The starting design is an antibody Fv set against ThiS, a thiamine biosynthesis protein from Eubacteriales. Every structure and binding outcome here comes from computation rather than experiment.

Target: MRATVNGVPVELPEVTPLLAFLAERKLDPAVIVIEYNGQILHRDRWPDTCISDGDTLEILSFVGGG

Starting design: VH: QVQLQESGPGLVKPSETLSLTCTVSGGSISNSRYMWGWIRQPPGKGLEWIGSIHYSGLALYNPSLKSRVTISVDTSKNQFSLKMNSMTAADTAVYYCARDHAGRPGDPSRGLLGLIDYWGQGTLVTVSS VL: QSALTQPPSVSGAPGQRVAISCTGSSANIGDDNHVHWYQQLPRTAPKLLIYGNSKRPSGVPDRFSGSQSGTSASLVITGLQPEDEADYFCQSDDSSDKYTVFGTGTKVTVL

Here is the predicted structure of the unmutated complex.
Amino acid sequence: MRATVNGVPVELPEVTPLLAFLAERKLDPAVIVIEYNGQILHRDRWPDTCISDGDTLEILSFVGGG
Amino acid sequence: QVQLQESGPGLVKPSETLSLTCTVSGGSISNSRYMWGWIRQPPGKGLEWIGSIHYSGLALYNPSLKSRVTISVDTSKNQFSLKMNSMTAADTAVYYCARDHAGRPGDPSRGLLGLIDYWGQGTLVTVSS
Amino acid sequence: QSALTQPPSVSGAPGQRVAISCTGSSANIGDDNHVHWYQQLPRTAPKLLIYGNSKRPSGVPDRFSGSQSGTSASLVITGLQPEDEADYFCQSDDSSDKYTVFGTGTKVTVL
């Protein structure tokens, strides 16, 4: 399945939990925000959110070193 | 062009809370690529970052100040604000609001992370009895 | 808390070249960090001068240039002019503590 992350196509073998995706990419959830399909995704929704075919994510970080 | 303007009292008594507001004009505070920050400068001294907030509510703070600082955003008024508790004479400074940049991990635009491209004119806050 | 180290002052005659160092550690100046520079004229707010180590925003003269190597960054002013007399601050991130840090500041005096 295929999603778009920060404007770049990403191939995933299956529907992927958002938190698993962030962990695989070594992204610290404490310092990022996510727009999910054009809207800010509230943090308490992250544990129950999956990345599916055709989804668009904008992931932004606010600290260096990332 | 984006303009930022600080407002609030210029005099605060010791142990009281400072409350400042920054009004943003010429642009929207509801933009994913920016944070909105507070920086202070004691007279004759250097710059100290206090903290920054994203319009989603994510706030990041200077660790040395975090226990007494709260930054908040009001998207309906295109404003963000600073509250700082337990003010002392050491907190006398010019306080600036500013526009600060987010980064995109793994993206060439990482060169913008932490960049402050717009500053308010600053407001002097004196802590005195 | 931790600050980037800058010389307290540098001076030059009109037309000369001055350089300002900004020294940090691998946690705040290195391969993954970017250094920004600000000019603060007397009694005014800081103004962005250089970003991303070496890029100039629109309206900044090309006599201002920046570079980064190792754990240091440098701001160079060529063709020094009386209006360049100001304080100059570098800024970067602290990747270990996830916060912004400023340099100690450098006063440029035009003789």

Numbering runs sequentially along each chain, not by an antibody scheme. The heavy chain does most of the work, surrounding target Phe62 with Met35, His54, Leu58, Leu60, Ala102 and Leu113. CDR-H2 also covers target Val33 and Ile40, while in CDR-H3 heavy Gly103 makes a backbone hydrogen bond with target Ser61. The light chain holds on through Lys98.

## Step 1: light Lys98

The binder is altered by mutating light Lys98 to Glu, and its predicted grip stays about the same. This CDR-L3 lysine forms a salt bridge with target Asp28 and rests on target Val63; glutamate keeps neither. Light Tyr99 now reaches target Phe62, which may compensate. The starting design remains the incumbent.

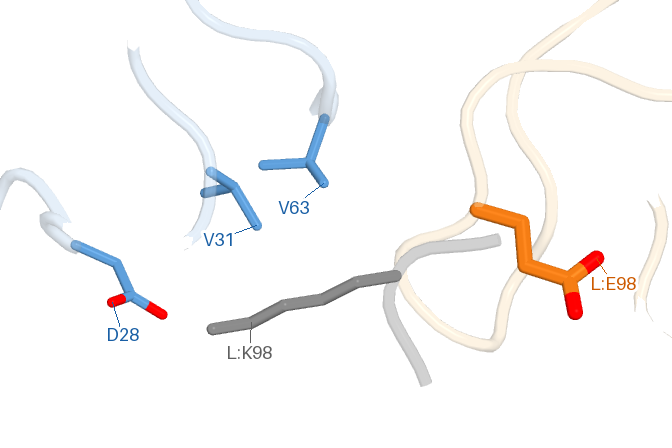
Light Lys98 to Glu, with the old side chain gray, the new one orange, and target Asp28, Val31 and Val63 blue. Only one of the repeated predictions is pictured each time, with dashes for its possible hydrogen bonds; a bond that most other predictions lack is treated as absent in the text.

## Step 2: heavy Tyr55, light Lys98

Our model estimates that heavy Tyr55 to Gly with light Lys98 to Arg leaves binding essentially unchanged. Glycine removes the ring lying against target Ile40, while arginine keeps the positive charge. The variant cannot be placed reliably, so contacts do not explain the tie. Neither mutation is kept.

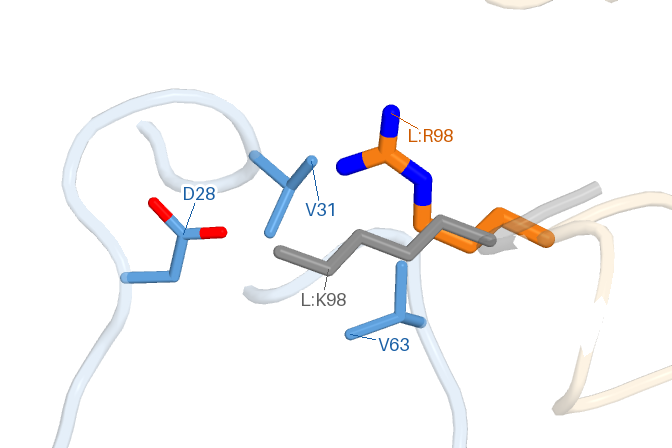
Light Lys98 to Arg beside target Asp28, Val31 and Val63.

## Step 3: heavy Gly106, light Asp31

My read on heavy Gly106 to Lys with light Asp31 to Ala is a predicted gain in affinity. Neither original residue has a stable contact. The new lysine only grazes target Arg25, while light Ala31, in CDR-L1, bonds backbone to backbone with target Gly66. Light Asn33 and Ser95 engage target Gly64, and heavy Arg33 gains a salt bridge to target Glu58.

Removing a negative charge may help the target's C-terminal tail settle against the light chain, but neither mutation can be credited alone. Both enter the new incumbent.

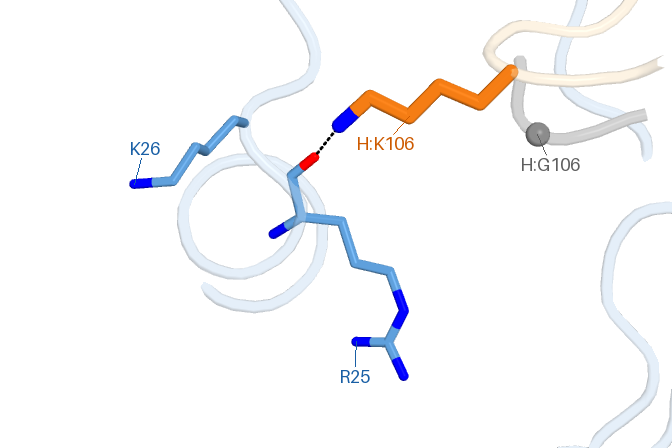
Heavy Gly106 to Lys near target Arg25 and Lys26.

## Step 4: heavy Arg104

Heavy Arg104 to Asn is flagged for a predicted affinity loss. In CDR-H3, the arginine pairs with target Glu58 and hydrogen bonds to the backbone of target Asn6. The variant's placement is uncertain, but a short, neutral asparagine probably cannot do both jobs. Arginine stays.

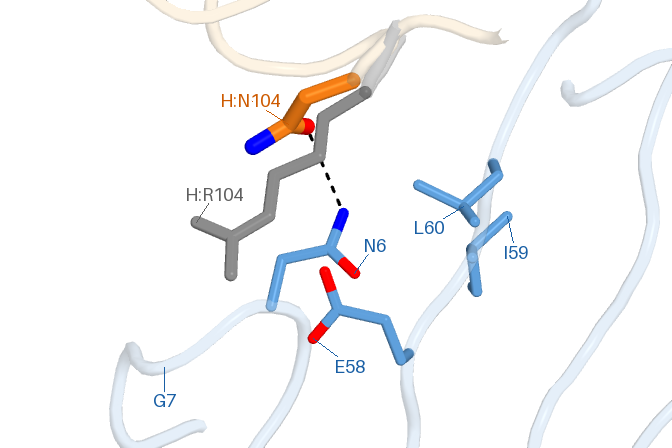
Heavy Arg104 to Asn with target Asn6, Glu58 and Leu60.

## Step 5: heavy Leu58

Introducing heavy Leu58 to Phe is expected to lower binding. This CDR-H2 leucine sits against target Val31, Val33 and Phe62. The ring keeps both valines and reaches target Ala30 and Arg43, but leaves target Phe62, which heavy Leu60 picks up. Leucine seems to fit this hydrophobic patch better and is retained.

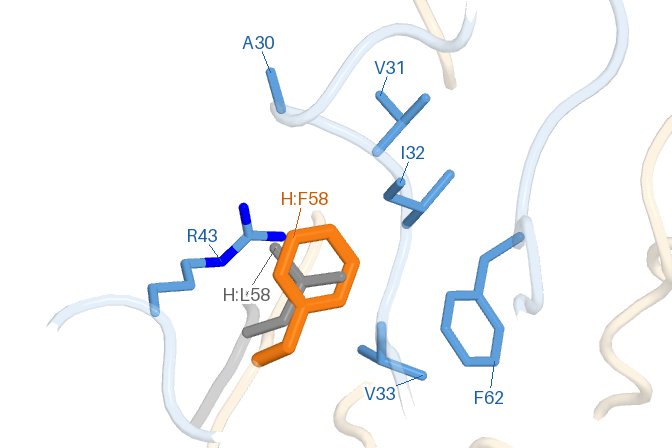
Heavy Leu58 to Phe among target Ala30, Val31, Val33, Arg43 and Phe62.

## Step 6: light Ser95

Binding is evaluated for light Ser95 to Tyr, which is predicted to hurt it. The serine hydrogen bonds to the backbone of target Gly64. No dependable pose emerges for tyrosine, whose hydroxyl presumably sits too far out to replace that bond. The incumbent stands.

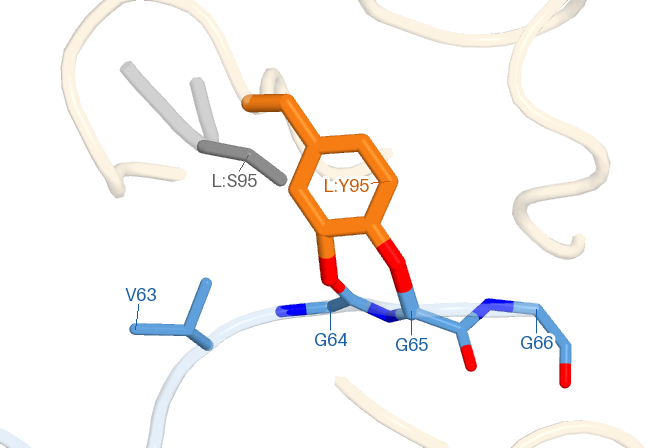
Light Ser95 to Tyr alongside target Val63, Gly64, Gly65 and Gly66.

## Step 7: heavy Leu58 and Leu113

The binder takes heavy Leu58 to Met and heavy Leu113 to Lys, and its modelled grip loosens. Both leucines touch target Phe62, and heavy Leu113 also meets target Val63. A charge in that greasy setting could be costly, though without a trustworthy pose or separate variants I cannot divide the blame. Both are dropped.

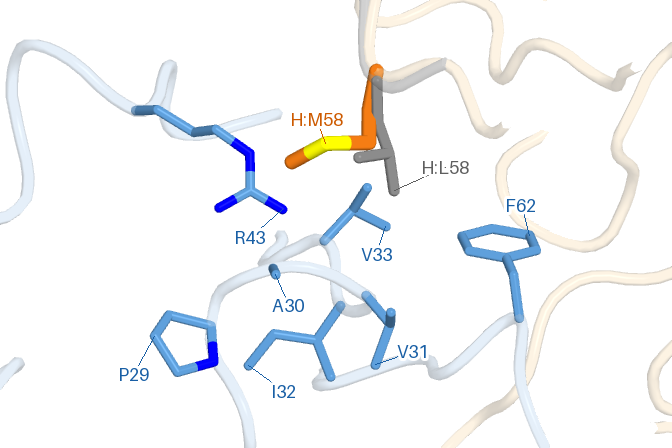
Heavy Leu58 to Met, overlaid on the earlier design's pose, with target Val31, Val33 and Phe62.

## Step 8: heavy Ser56

Our model estimates that heavy Ser56 to Lys greatly diminishes binding. The small CDR-H2 serine lies against target Ile40, where a long, charged side chain may find no room. That is an inference, since the variant has no clear placement. Serine remains.

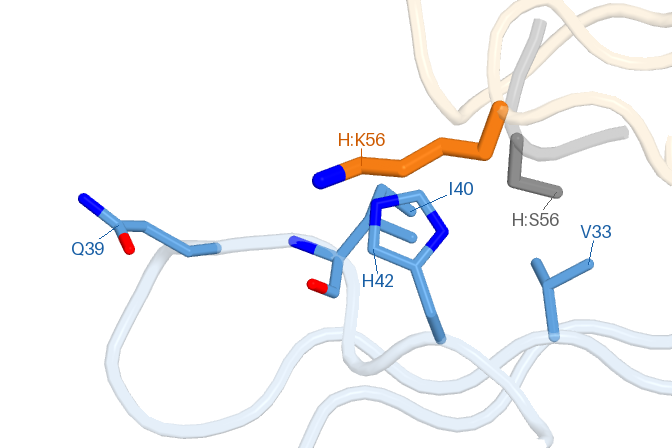
Heavy Ser56 to Lys, overlaid on the earlier design's pose, with target Val33, Gln39, Ile40 and His42.

## Step 9: heavy Leu60, light Asp94

My read on heavy Leu60 to Gln with light Asp94 to Thr is a computed loss in affinity. The leucine skims target Ala30, Val31, Phe62 and Val63, and the aspartate just brushes target Val63. Such faint contacts explain little, and the new geometry is unsettled. The pair is discarded.

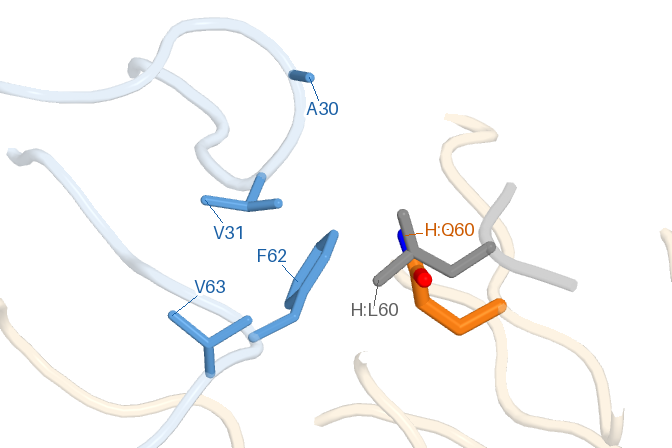
Heavy Leu60 to Gln near target Ala30, Val31, Phe62 and Val63.

## Step 10: light Asp93

Light Asp93 to Phe is flagged for a large predicted affinity loss. This CDR-L3 aspartate hydrogen bonds to the backbone of target Gly64. A phenyl ring cannot do that and may crowd the tail, although the model offers no firm pose. The incumbent keeps aspartate.

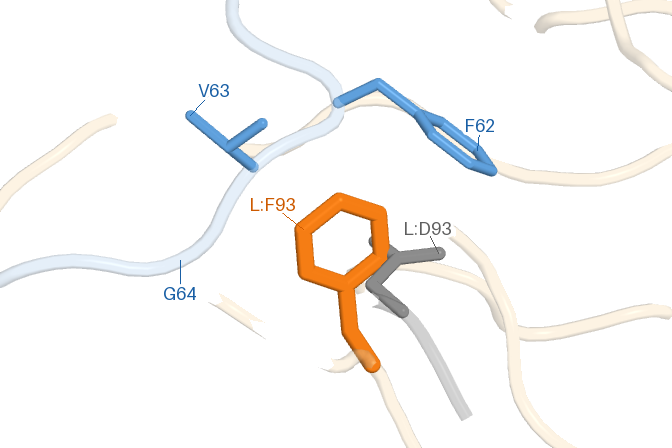
Light Asp93 to Phe beside target Phe62, Val63 and Gly64.

## Step 11: heavy Tyr34 and Leu60

Introducing heavy Tyr34 to Leu with heavy Leu60 to Gly is expected to lower binding. Both original residues make only glancing contact with target Phe62. They may help shape their loops, but the variant is too uncertainly placed for contacts to explain the loss. Neither mutation survives.

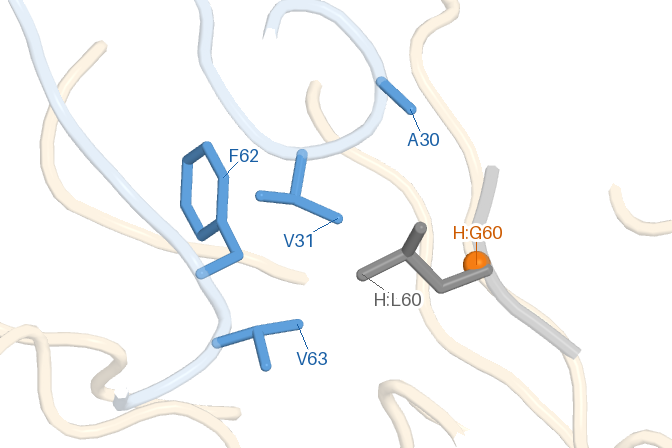
Heavy Leu60 to Gly, overlaid on the earlier design's pose, with target Ala30, Val31, Phe62 and Val63.

## Step 12: heavy His54

Binding is evaluated for heavy His54 to Tyr, which hurts it badly in the prediction. The histidine nestles against target Val33 and Phe62 at the heart of the interface. Lacking a credible new pose, I can only suspect that the longer ring does not fit. Histidine stays.

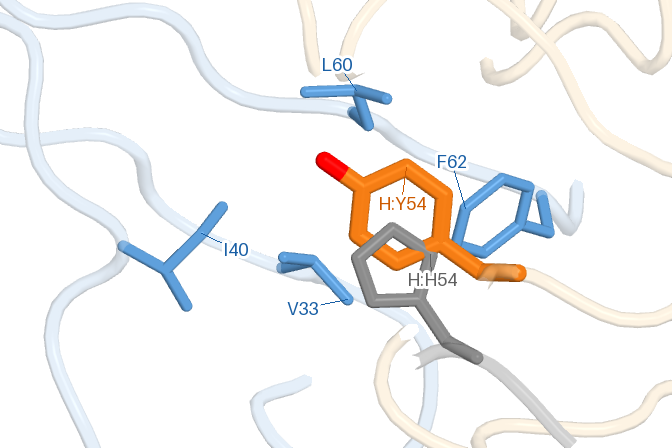
Heavy His54 to Tyr among target Val33, Ile40, Leu60 and Phe62.

## Step 13: heavy Ala102

The binder is altered by heavy Ala102 to Val, and its computed grip weakens. The CDR-H3 alanine touches target Phe62, whereas valine meets target Leu60 instead. Heavy Leu60 gains target Phe62, but light Asn33 and Asp93 lose their hold on target Gly64. Branching so near the backbone may nudge the target out of position. Valine is not kept.

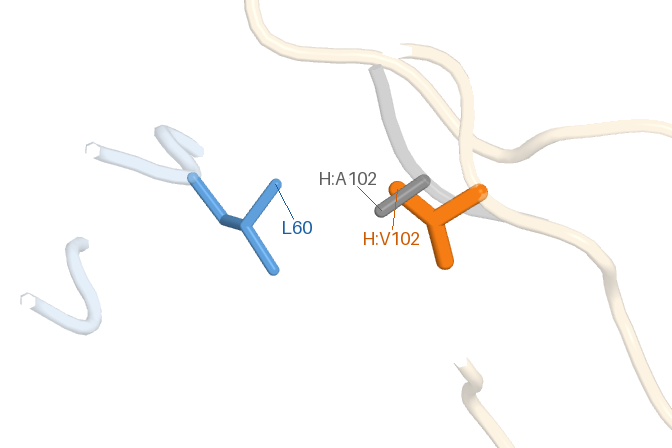
Heavy Ala102 to Val beside target Leu60, with the old binder overlaid on the new pose.

## Step 14: heavy Ala102

Our model estimates that heavy Ala102 to Leu boosts binding. Leucine keeps target Phe62 and adds target Leu60 and Ser61. Around target Phe62, heavy Trp49 and Leu60 replace heavy His54, Leu58 and Leu113, and the histidine picks up target Ile40.

Since valine fares worse, hydrophobicity alone is unlikely to be the reason. Leucine branches one carbon farther out, which probably lets it lie along the target strand. This becomes the incumbent.

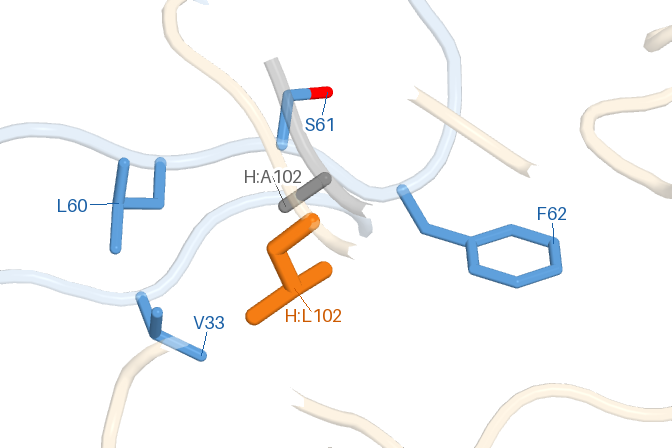
Heavy Ala102 to Leu with target Val33, Leu60, Ser61 and Phe62.

## Step 15: heavy Met35

My read on heavy Met35 to Ala is a modelled gain in affinity. Either residue at this CDR-H1 position touches target Phe62. With alanine, heavy His54 and Leu58 return to that ring as heavy Trp49 leaves it. Heavy Leu102 extends to target Val33, while light Lys98 slips off target Asp28. Trimming methionine plausibly lets the ring seat better in a pocket that now includes heavy Leu102. The mutation is carried forward.

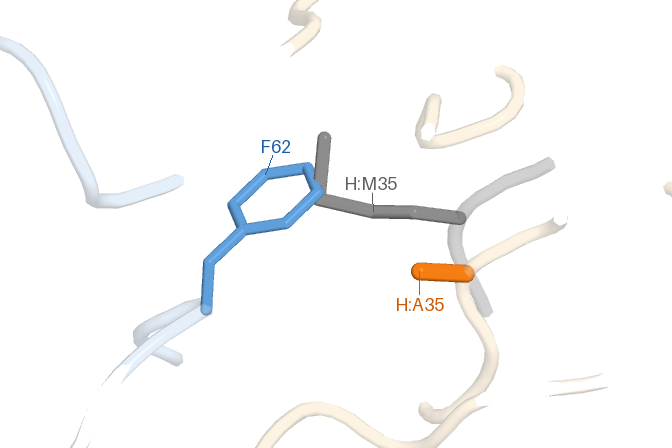
Heavy Met35 to Ala beside target Phe62.

## Step 16: heavy Pro105, light Asp93

Heavy Pro105 to Asn with light Asp93 to Val is flagged for a predicted affinity loss. Proline lies against target Leu27, Ile59 and Ser61; asparagine retains only the first. Valine preserves contact with target Val63 but forfeits the hydrogen bond to target Gly64. Heavy Ser52, heavy Lys106 and light Asn33 also release target Phe62, Arg25 and Gly64, respectively. Either mutation could be responsible, and neither is kept.

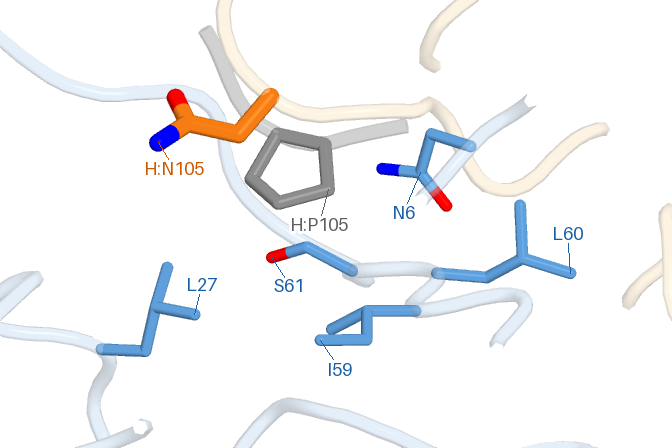
Heavy Pro105 to Asn with target Leu27, Ile59 and Ser61.

## What this target wants

The best design carries heavy Met35 to Ala, Ala102 to Leu and Gly106 to Lys, plus light Asp31 to Ala. It is predicted to bind far better than the start, with moderate confidence in the modelled interface.

Final design: VH: QVQLQESGPGLVKPSETLSLTCTVSGGSISNSRYAWGWIRQPPGKGLEWIGSIHYSGLALYNPSLKSRVTISVDTSKNQFSLKMNSMTAADTAVYYCARDHLGRPKDPSRGLLGLIDYWGQGTLVTVSS VL: QSALTQPPSVSGAPGQRVAISCTGSSANIGADNHVHWYQQLPRTAPKLLIYGNSKRPSGVPDRFSGSQSGTSASLVITGLQPEDEADYFCQSDDSSDKYTVFGTGTKVTVL

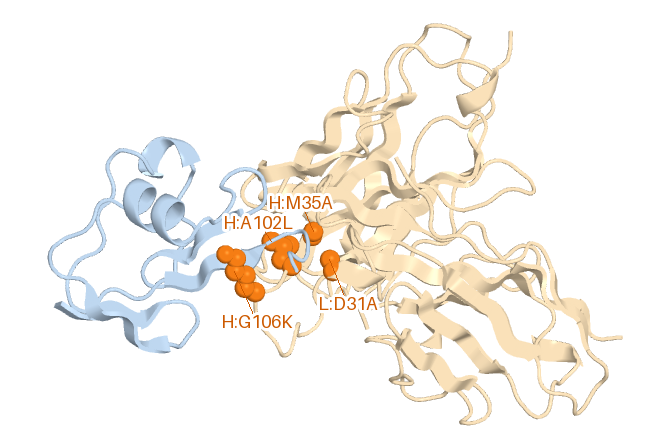
The final complex, with the target pale blue, the binder pale orange and side chains that differ from the start as orange spheres.

The predictions favor a closely fitted, mostly hydrophobic pocket for target Phe62 and the neighbouring Val31, Val33 and Ile40. That means a small heavy Ala35, the compact ring of heavy His54, and leucines at heavy positions 58, 60 and 102.

Around it they favor polar anchors. Heavy Arg33 and Arg104 pair with target Glu58, while heavy Gly103 and Lys106 bond to target backbone on either side of the tightly packed heavy Pro105. The target's glycine-rich tail offers mainly backbone, which suits short hydrogen-bonding residues such as light Asp93 and Ser95.

They disfavor aromatics at those two light positions, tyrosine at heavy 54, lysine at heavy 56, phenylalanine at heavy 58, valine at heavy 102, and a short, neutral replacement for heavy Arg104. The salt bridge from light Lys98, by contrast, appears dispensable.